Side-chain replacements in a minibinder against Enterococcus faecalis 2-C-methyl-D-erythritol 2,4-cyclodiphosphate synthase

Target sequence: MIRIGQGFDVHQLVPQRPLIIGGVTLPYEKGLLGHSDADVLTHAIIDAILGAAGLGDIGQLFPETDPQFKNANSVNLLKKVNEKVGRSGFTIGNIDCTILAEEPKMSPYLAEMKKNLAASCHLAVTQVNIKATTMETMGFVGKKEGIGAIAVALLEK

Starting binder sequence: GSDDYDYEGLSREEELELLQREALDRAAAAEARGDPFQALAADMLYDVVTRYMDDPNMSMVEAYAEGMKTFIENMKEFIRRR

Folding the sequences together gives this model.
Amino acid sequence: MIRIGQGFDVHQLVPQRPLIIGGVTLPYEKGLLGHSDADVLTHAIIDAILGAAGLGDIGQLFPETDPQFKNANSVNLLKKVNEKVGRSGFTIGNIDCTILAEEPKMSPYLAEMKKNLAASCHLAVTQVNIKATTMETMGFVGKKEGIGAIAVALLEK
Amino acid sequence: GSDDYDYEGLSREEELELLQREALDRAAAAEARGDPFQALAADMLYDVVTRYMDDPNMSMVEAYAEGMKTFIENMKEFIRRR
Repeated sequence: MIRIGQGFDVHQLVPQRPLIIGGVTLPYEKGLLGHSDADVLTHAIIDAILGAAGLGDIGQLFPETDPQFKNANSVNLLKKVNEKVGRSGFTIGNIDCTILAEEPKMSPYLAEMKKNLAASCHLAVTQVNIKATTMETMGFVGKKEGIGAIAVALLEK
Repeated sequence: GSDDYDYEGLSREEELELLQREALDRAAAAEARGDPFQALAADMLYDVVTRYMDDPNMSMVEAYAEGMKTFIENMKEFIRRR
């Protein structure tokens, strides 16, 4: 059985927070706002995997009202999601994602992001594809007010 | 798999049709709550499954690579018109 799911997430850019994407801290003057480390790419991937498995979304599994997830490392949350879907009988086959950002430039960091995300799910790096695009100065992403991410996950049972 | 199994359970095509229905239901739910980006994301899943079902030479990986490109284009177009 093939299952496919998607996740789409956005976070506001604010001063005096680290910018963490795919488990990598990027040099930038702002970071993403959230209860956790606000890793928008990892959040989108979590939602894609959970959606494909029919197991809800990140907010259901890791509520913002639960203090044990305050400042949580999103890559560690992804590890827990992989364990949960594996116990339900699913195997992750492929992950494809796109970061929506005007700044900073993502390309120098994509390889390290792939390594982090693949390791968290016990996947080969060739099973995780990460792309980045601008929004051509349009909207909240284009005006550097936030960063978004979209992910698709292919699961087999 | 067993051909006898297909009469008593979902065939591969029936599984894909169920995925298409789930995608349509998610798009409708997102639209009903006024969330156009989530609606576009759900429409991408429908588009991907349709591409995979309609082209016997297309892998699922190829299908969702094309669906992702279309989603990004649709999102840009949606923003451009607002």

The site is mostly a face of β-strands, where the target's nonpolar Ile4, Phe8, Ile150, Val152 and Leu154 lie among polar Gln6, Asn94 and Asp96. A target loop adds Met135, Glu136 and Met138. The 82-residue binder covers this surface mainly with helices 2 and 3. All structures and binding outcomes here are computed, not measured. Each mutant is built on and compared with the template, the best design so far.

The first mutant is p.Val48Ile, in binder helix 2, where valine rests against target Ile4. The replacement is predicted to be advantageous and enters the template. Isoleucine keeps that contact and also reaches target Val152, so its extra carbon probably fills space over the nonpolar strands.

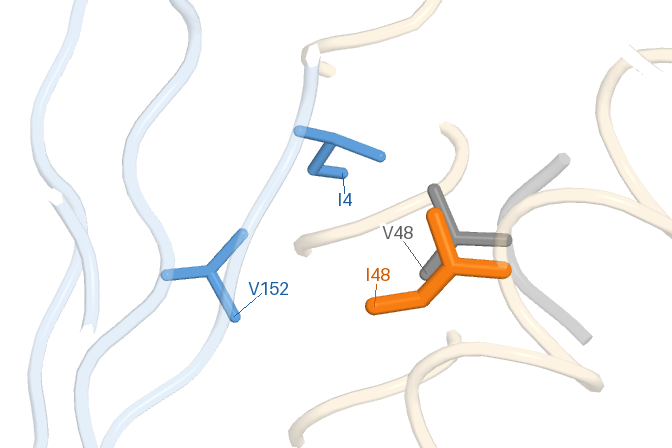
Binder p.Val48Ile with target Ile4 and Val152, showing the old side chain in gray, the new one in orange and target residues in blue. The close-ups each come from a single predicted structure, whose polar contacts are dashed; the text counts only contacts that most of the models share.

Next comes p.Phe37Leu + p.Val61Asp. Binder Phe37, in helix 2, lies against target Phe8, and Val61, in helix 3, against target Asn94. The pair is predicted to be tolerated, with no gain, so the template stays. Leucine touches target Phe8 and Phe140, while aspartate hydrogen-bonds to Asn94. Binder Tyr64 loses its own bond to Asn94, so gains and losses may cancel.

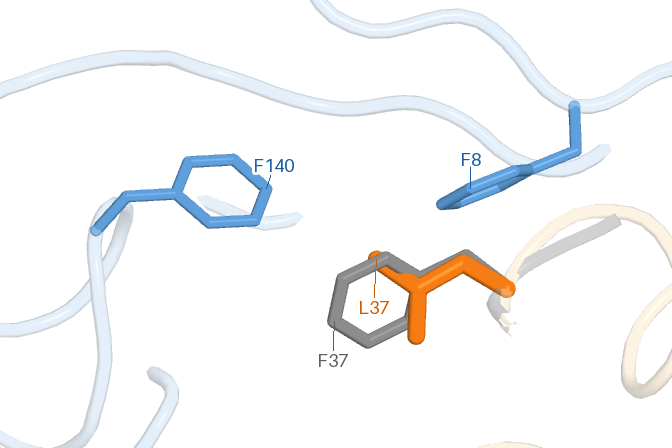
Binder p.Phe37Leu beside target Phe8 and Phe140.

In helix 3, p.Arg80Phe replaces an arginine that forms a salt bridge with target Glu136 and leans on Met138. The prediction is that this is severely damaging, and it is dropped. The mutant cannot be placed reliably on the target, so no new contacts explain the result. A rigid aromatic ring may fit poorly beside this loop.

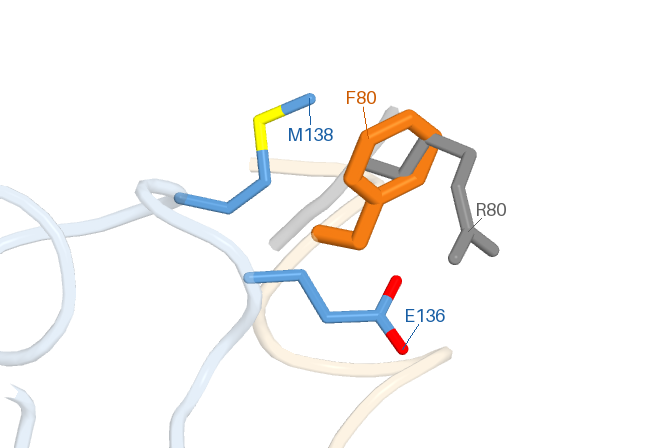
Binder p.Arg80Phe with target Glu136 and Met138.

Also in helix 3 is p.Tyr64Met + p.Lys76Ala. The tyrosine touches target Ile4, Asp96 and Val152 and hydrogen-bonds to Asn94; the lysine touches target Met135 and Met138 and pairs with Glu136. Together the replacements are predicted to be strongly advantageous, and both are carried forward. Methionine lies along target Asn94, Val152, Ala153 and Leu154, while alanine only grazes the loop. Elsewhere, binder Tyr7 and Gln38 gain hydrogen bonds to target Arg3 and Gln6, respectively. A wholly nonpolar residue at binder position 64 may suit the strands better, but this mutant alone cannot assign credit.

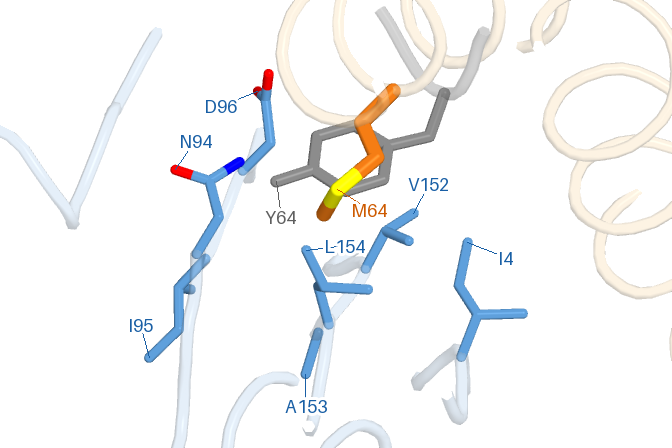
Binder p.Tyr64Met among target Ile4, Asn94, Asp96 and Val152 to Leu154.

In a binder loop, p.Tyr7Phe alters a residue that touches target Met1 and hydrogen-bonds to Arg3. It is predicted to be tolerated, leaving the template unchanged. The ring still meets both residues without the bond, which suggests that the hydroxyl contributes little.

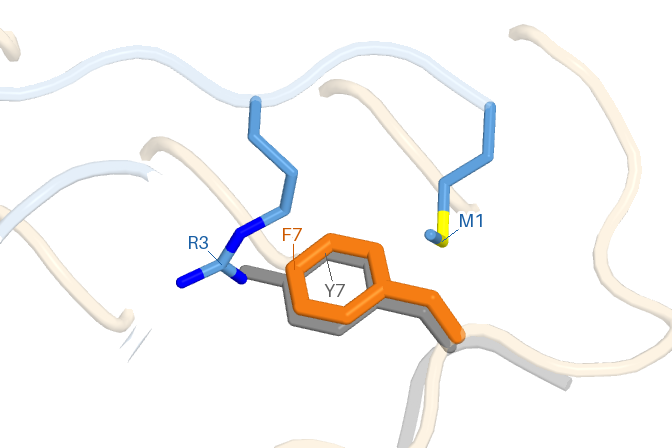
Binder p.Tyr7Phe near target Met1 and Arg3.

The mutant p.Glu22Asp + p.Met68Phe spans helices 1 and 3. The glutamate forms a salt bridge with target Arg3, and the methionine sits on target Cys97, Ile150 and Ala151. This combination is predicted to be highly damaging and is set aside. The shorter aspartate has no lasting partner, and binder Tyr7 also leaves Arg3. Phenylalanine spreads onto target Asp96, Thr98 and Val152, possibly crowding the sheet despite its broader contact. Either replacement could be responsible.

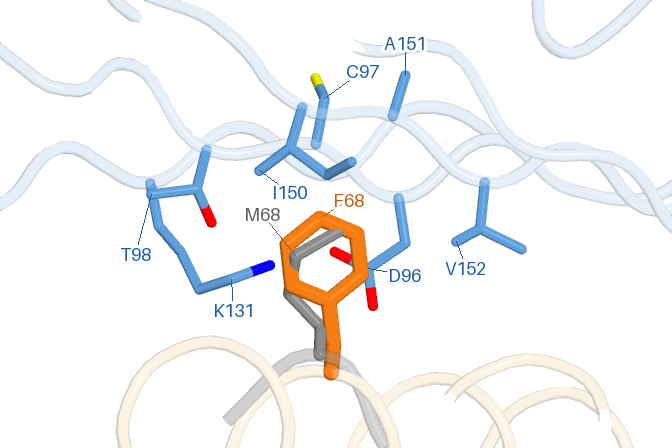
Binder p.Met68Phe over target Asp96 to Thr98, Lys131 and Ile150 to Val152.

In helix 2, p.Ala42His changes an alanine that only brushes target Gln6. An advantageous effect is predicted, and histidine joins the template. It both rests against Gln6 and hydrogen-bonds to it, probably giving this polar amide a partner that a methyl group cannot supply. Binder Glu15 also gains a bond to the backbone of target Ile2, while the polar links from binder Tyr7 and Glu22 to target Arg3 disappear.

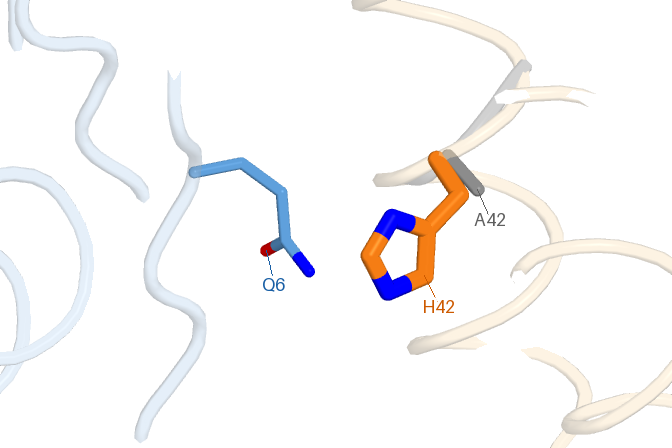
Binder p.Ala42His next to target Gln6.

Back in helix 3, p.Met60Phe + p.Ala65Gln replaces a methionine on target Leu154 and an alanine at the fringe of target Asp96. The pair is predicted to be tolerated but is not adopted. Phenylalanine adds target Ile2 and Ile4, whereas glutamine merely skims Asp96 and Asn129. The contacts do not explain why the extra packing brings no benefit.

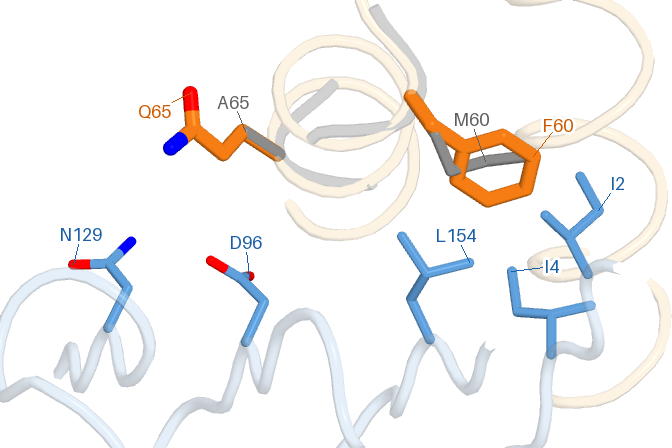
Binder p.Met60Phe + p.Ala65Gln with target Ile2, Ile4, Asp96, Asn129 and Leu154.

In p.Val61Ser + p.Met64Phe, both outgoing helix 3 residues touch target Asn94, and the methionine also covers Val152 to Leu154. The change is predicted to be neutral, and the template holds. Serine hydrogen-bonds to Asn94, while phenylalanine keeps Val152 to Leu154 and adds target Ile4 and Asp96. Binder Ile48 loses its hold on Ile4 and Val152, so packing seems redistributed rather than increased.

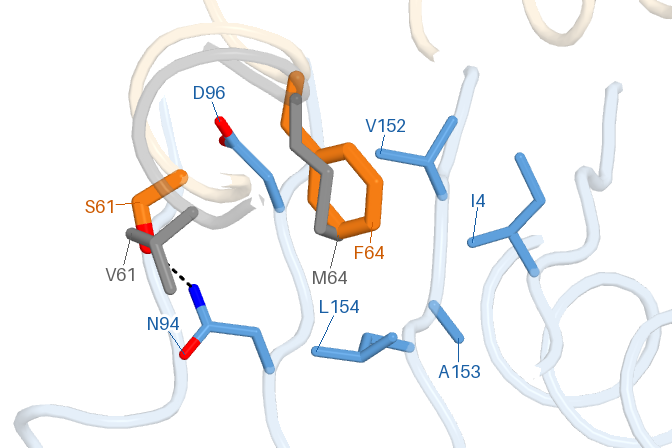
Binder p.Val61Ser + p.Met64Phe with target Ile4, Asn94, Asp96 and Val152 to Leu154.

With p.Ala76Lys, lysine returns to helix 3, where alanine hardly reaches target Met135 and Met138. The reversal is predicted to be tolerated, and alanine stays. Lysine regains its salt bridge to target Glu136 and hydrogen-bonds to Thr133 and the Thr134 backbone, perhaps only repaying the cost of shedding water. This indifference points to p.Tyr64Met as the likely source of the earlier large gain.

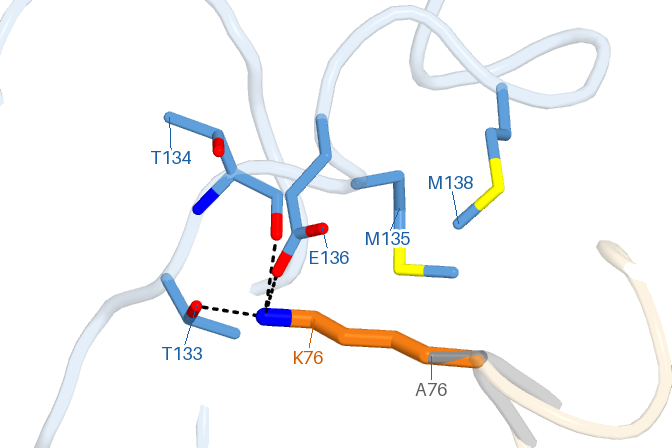
Binder p.Ala76Lys along target Thr133 to Glu136 and Met138.

The mutant p.Ile72Ser + p.Arg80Leu alters helix 3 residues resting on target Thr98 and Met138, respectively. It is predicted to be tolerated, and the template is retained. Serine scarcely reaches Thr98, but leucine keeps the Met138 contact. Binder position 80 apparently needs no charge in this template, where arginine already lacks its salt bridge.

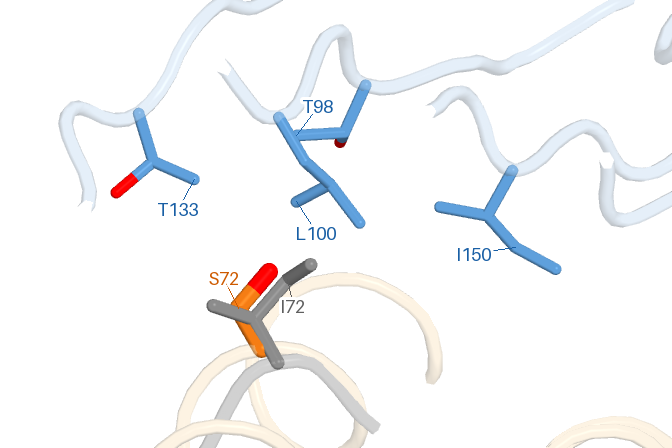
Binder p.Ile72Ser with target Thr98, Leu100, Thr133 and Ile150.

In helix 2, p.Met44Val replaces a side chain lying across target Ile150 and Val152. The predicted effect is damaging, so methionine remains. Valine loses Ile150 and makes only glancing contact with Val152, and binder Met75 parts from target Leu100 and Met135. The branched side chain is probably too short to span the gap to the sheet.

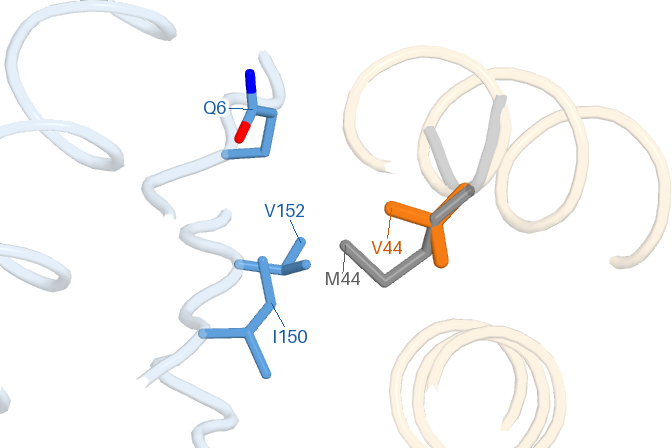
Binder p.Met44Val with target Gln6, Ile150 and Val152.

One helical turn away, p.Ile48Met changes the isoleucine on target Ile4 and Val152. Methionine is predicted to be tolerated, without displacing the template. It touches the same residues, suggesting that nonpolar reach matters more here than branching.

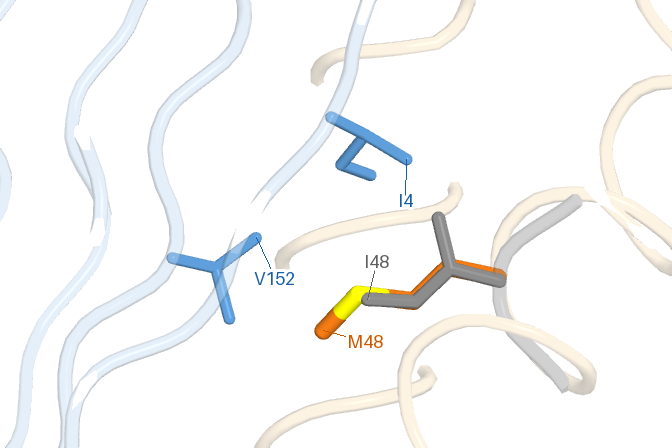
Binder p.Ile48Met against target Ile4 and Val152.

In helix 1, p.Glu15Pro removes a glutamate that touches target Met1 and hydrogen-bonds to the Ile2 backbone. This is predicted to be neutral and is not kept. Proline makes no persistent target contact, but binder Glu22 recovers its salt bridge with target Arg3. Contacts at this edge may be interchangeable.

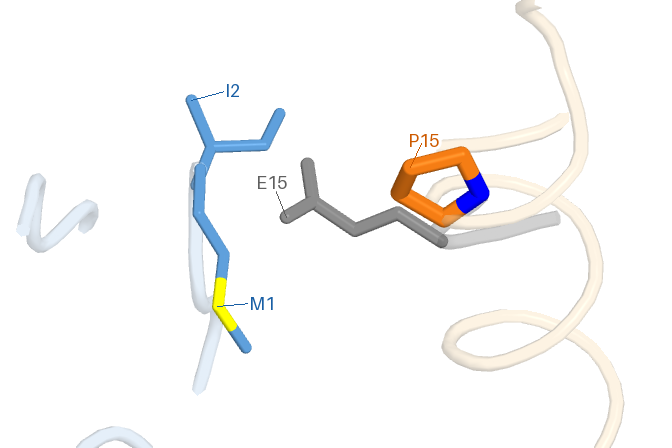
Binder p.Glu15Pro near target Met1 and Ile2.

The best design overall carries p.Ala42His + p.Val48Ile + p.Tyr64Met + p.Lys76Ala, a set predicted to be strongly advantageous over the start, with a confidently modelled interface.

Final binder sequence: GSDDYDYEGLSREEELELLQREALDRAAAAEARGDPFQALAHDMLYDIVTRYMDDPNMSMVEAMAEGMKTFIENMAEFIRRR

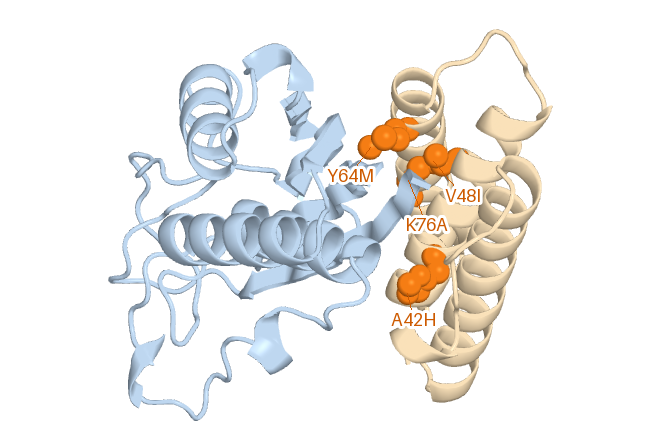
The whole final complex, with the target pale blue, the binder pale orange and side chains that differ from the start as orange spheres.

Against this target, the predictions favor nonpolar side chains long enough to reach the strand surface around target Ile4, Ile150, Val152 and Leu154. On the binder, that means methionine at 44, isoleucine or methionine at 48, and methionine at 68. Position 64 favors methionine over tyrosine, with phenylalanine tolerated alongside Ser61. Histidine at binder position 42 supplies a hydrogen-bonding partner for target Gln6, whereas individual polar links to target Arg3 and Glu136 appear dispensable. The predictions argue against shortening binder Met44 to valine, placing phenylalanine at 80, or combining Asp22 with Phe68, and added contacts alone do not assure an advantage.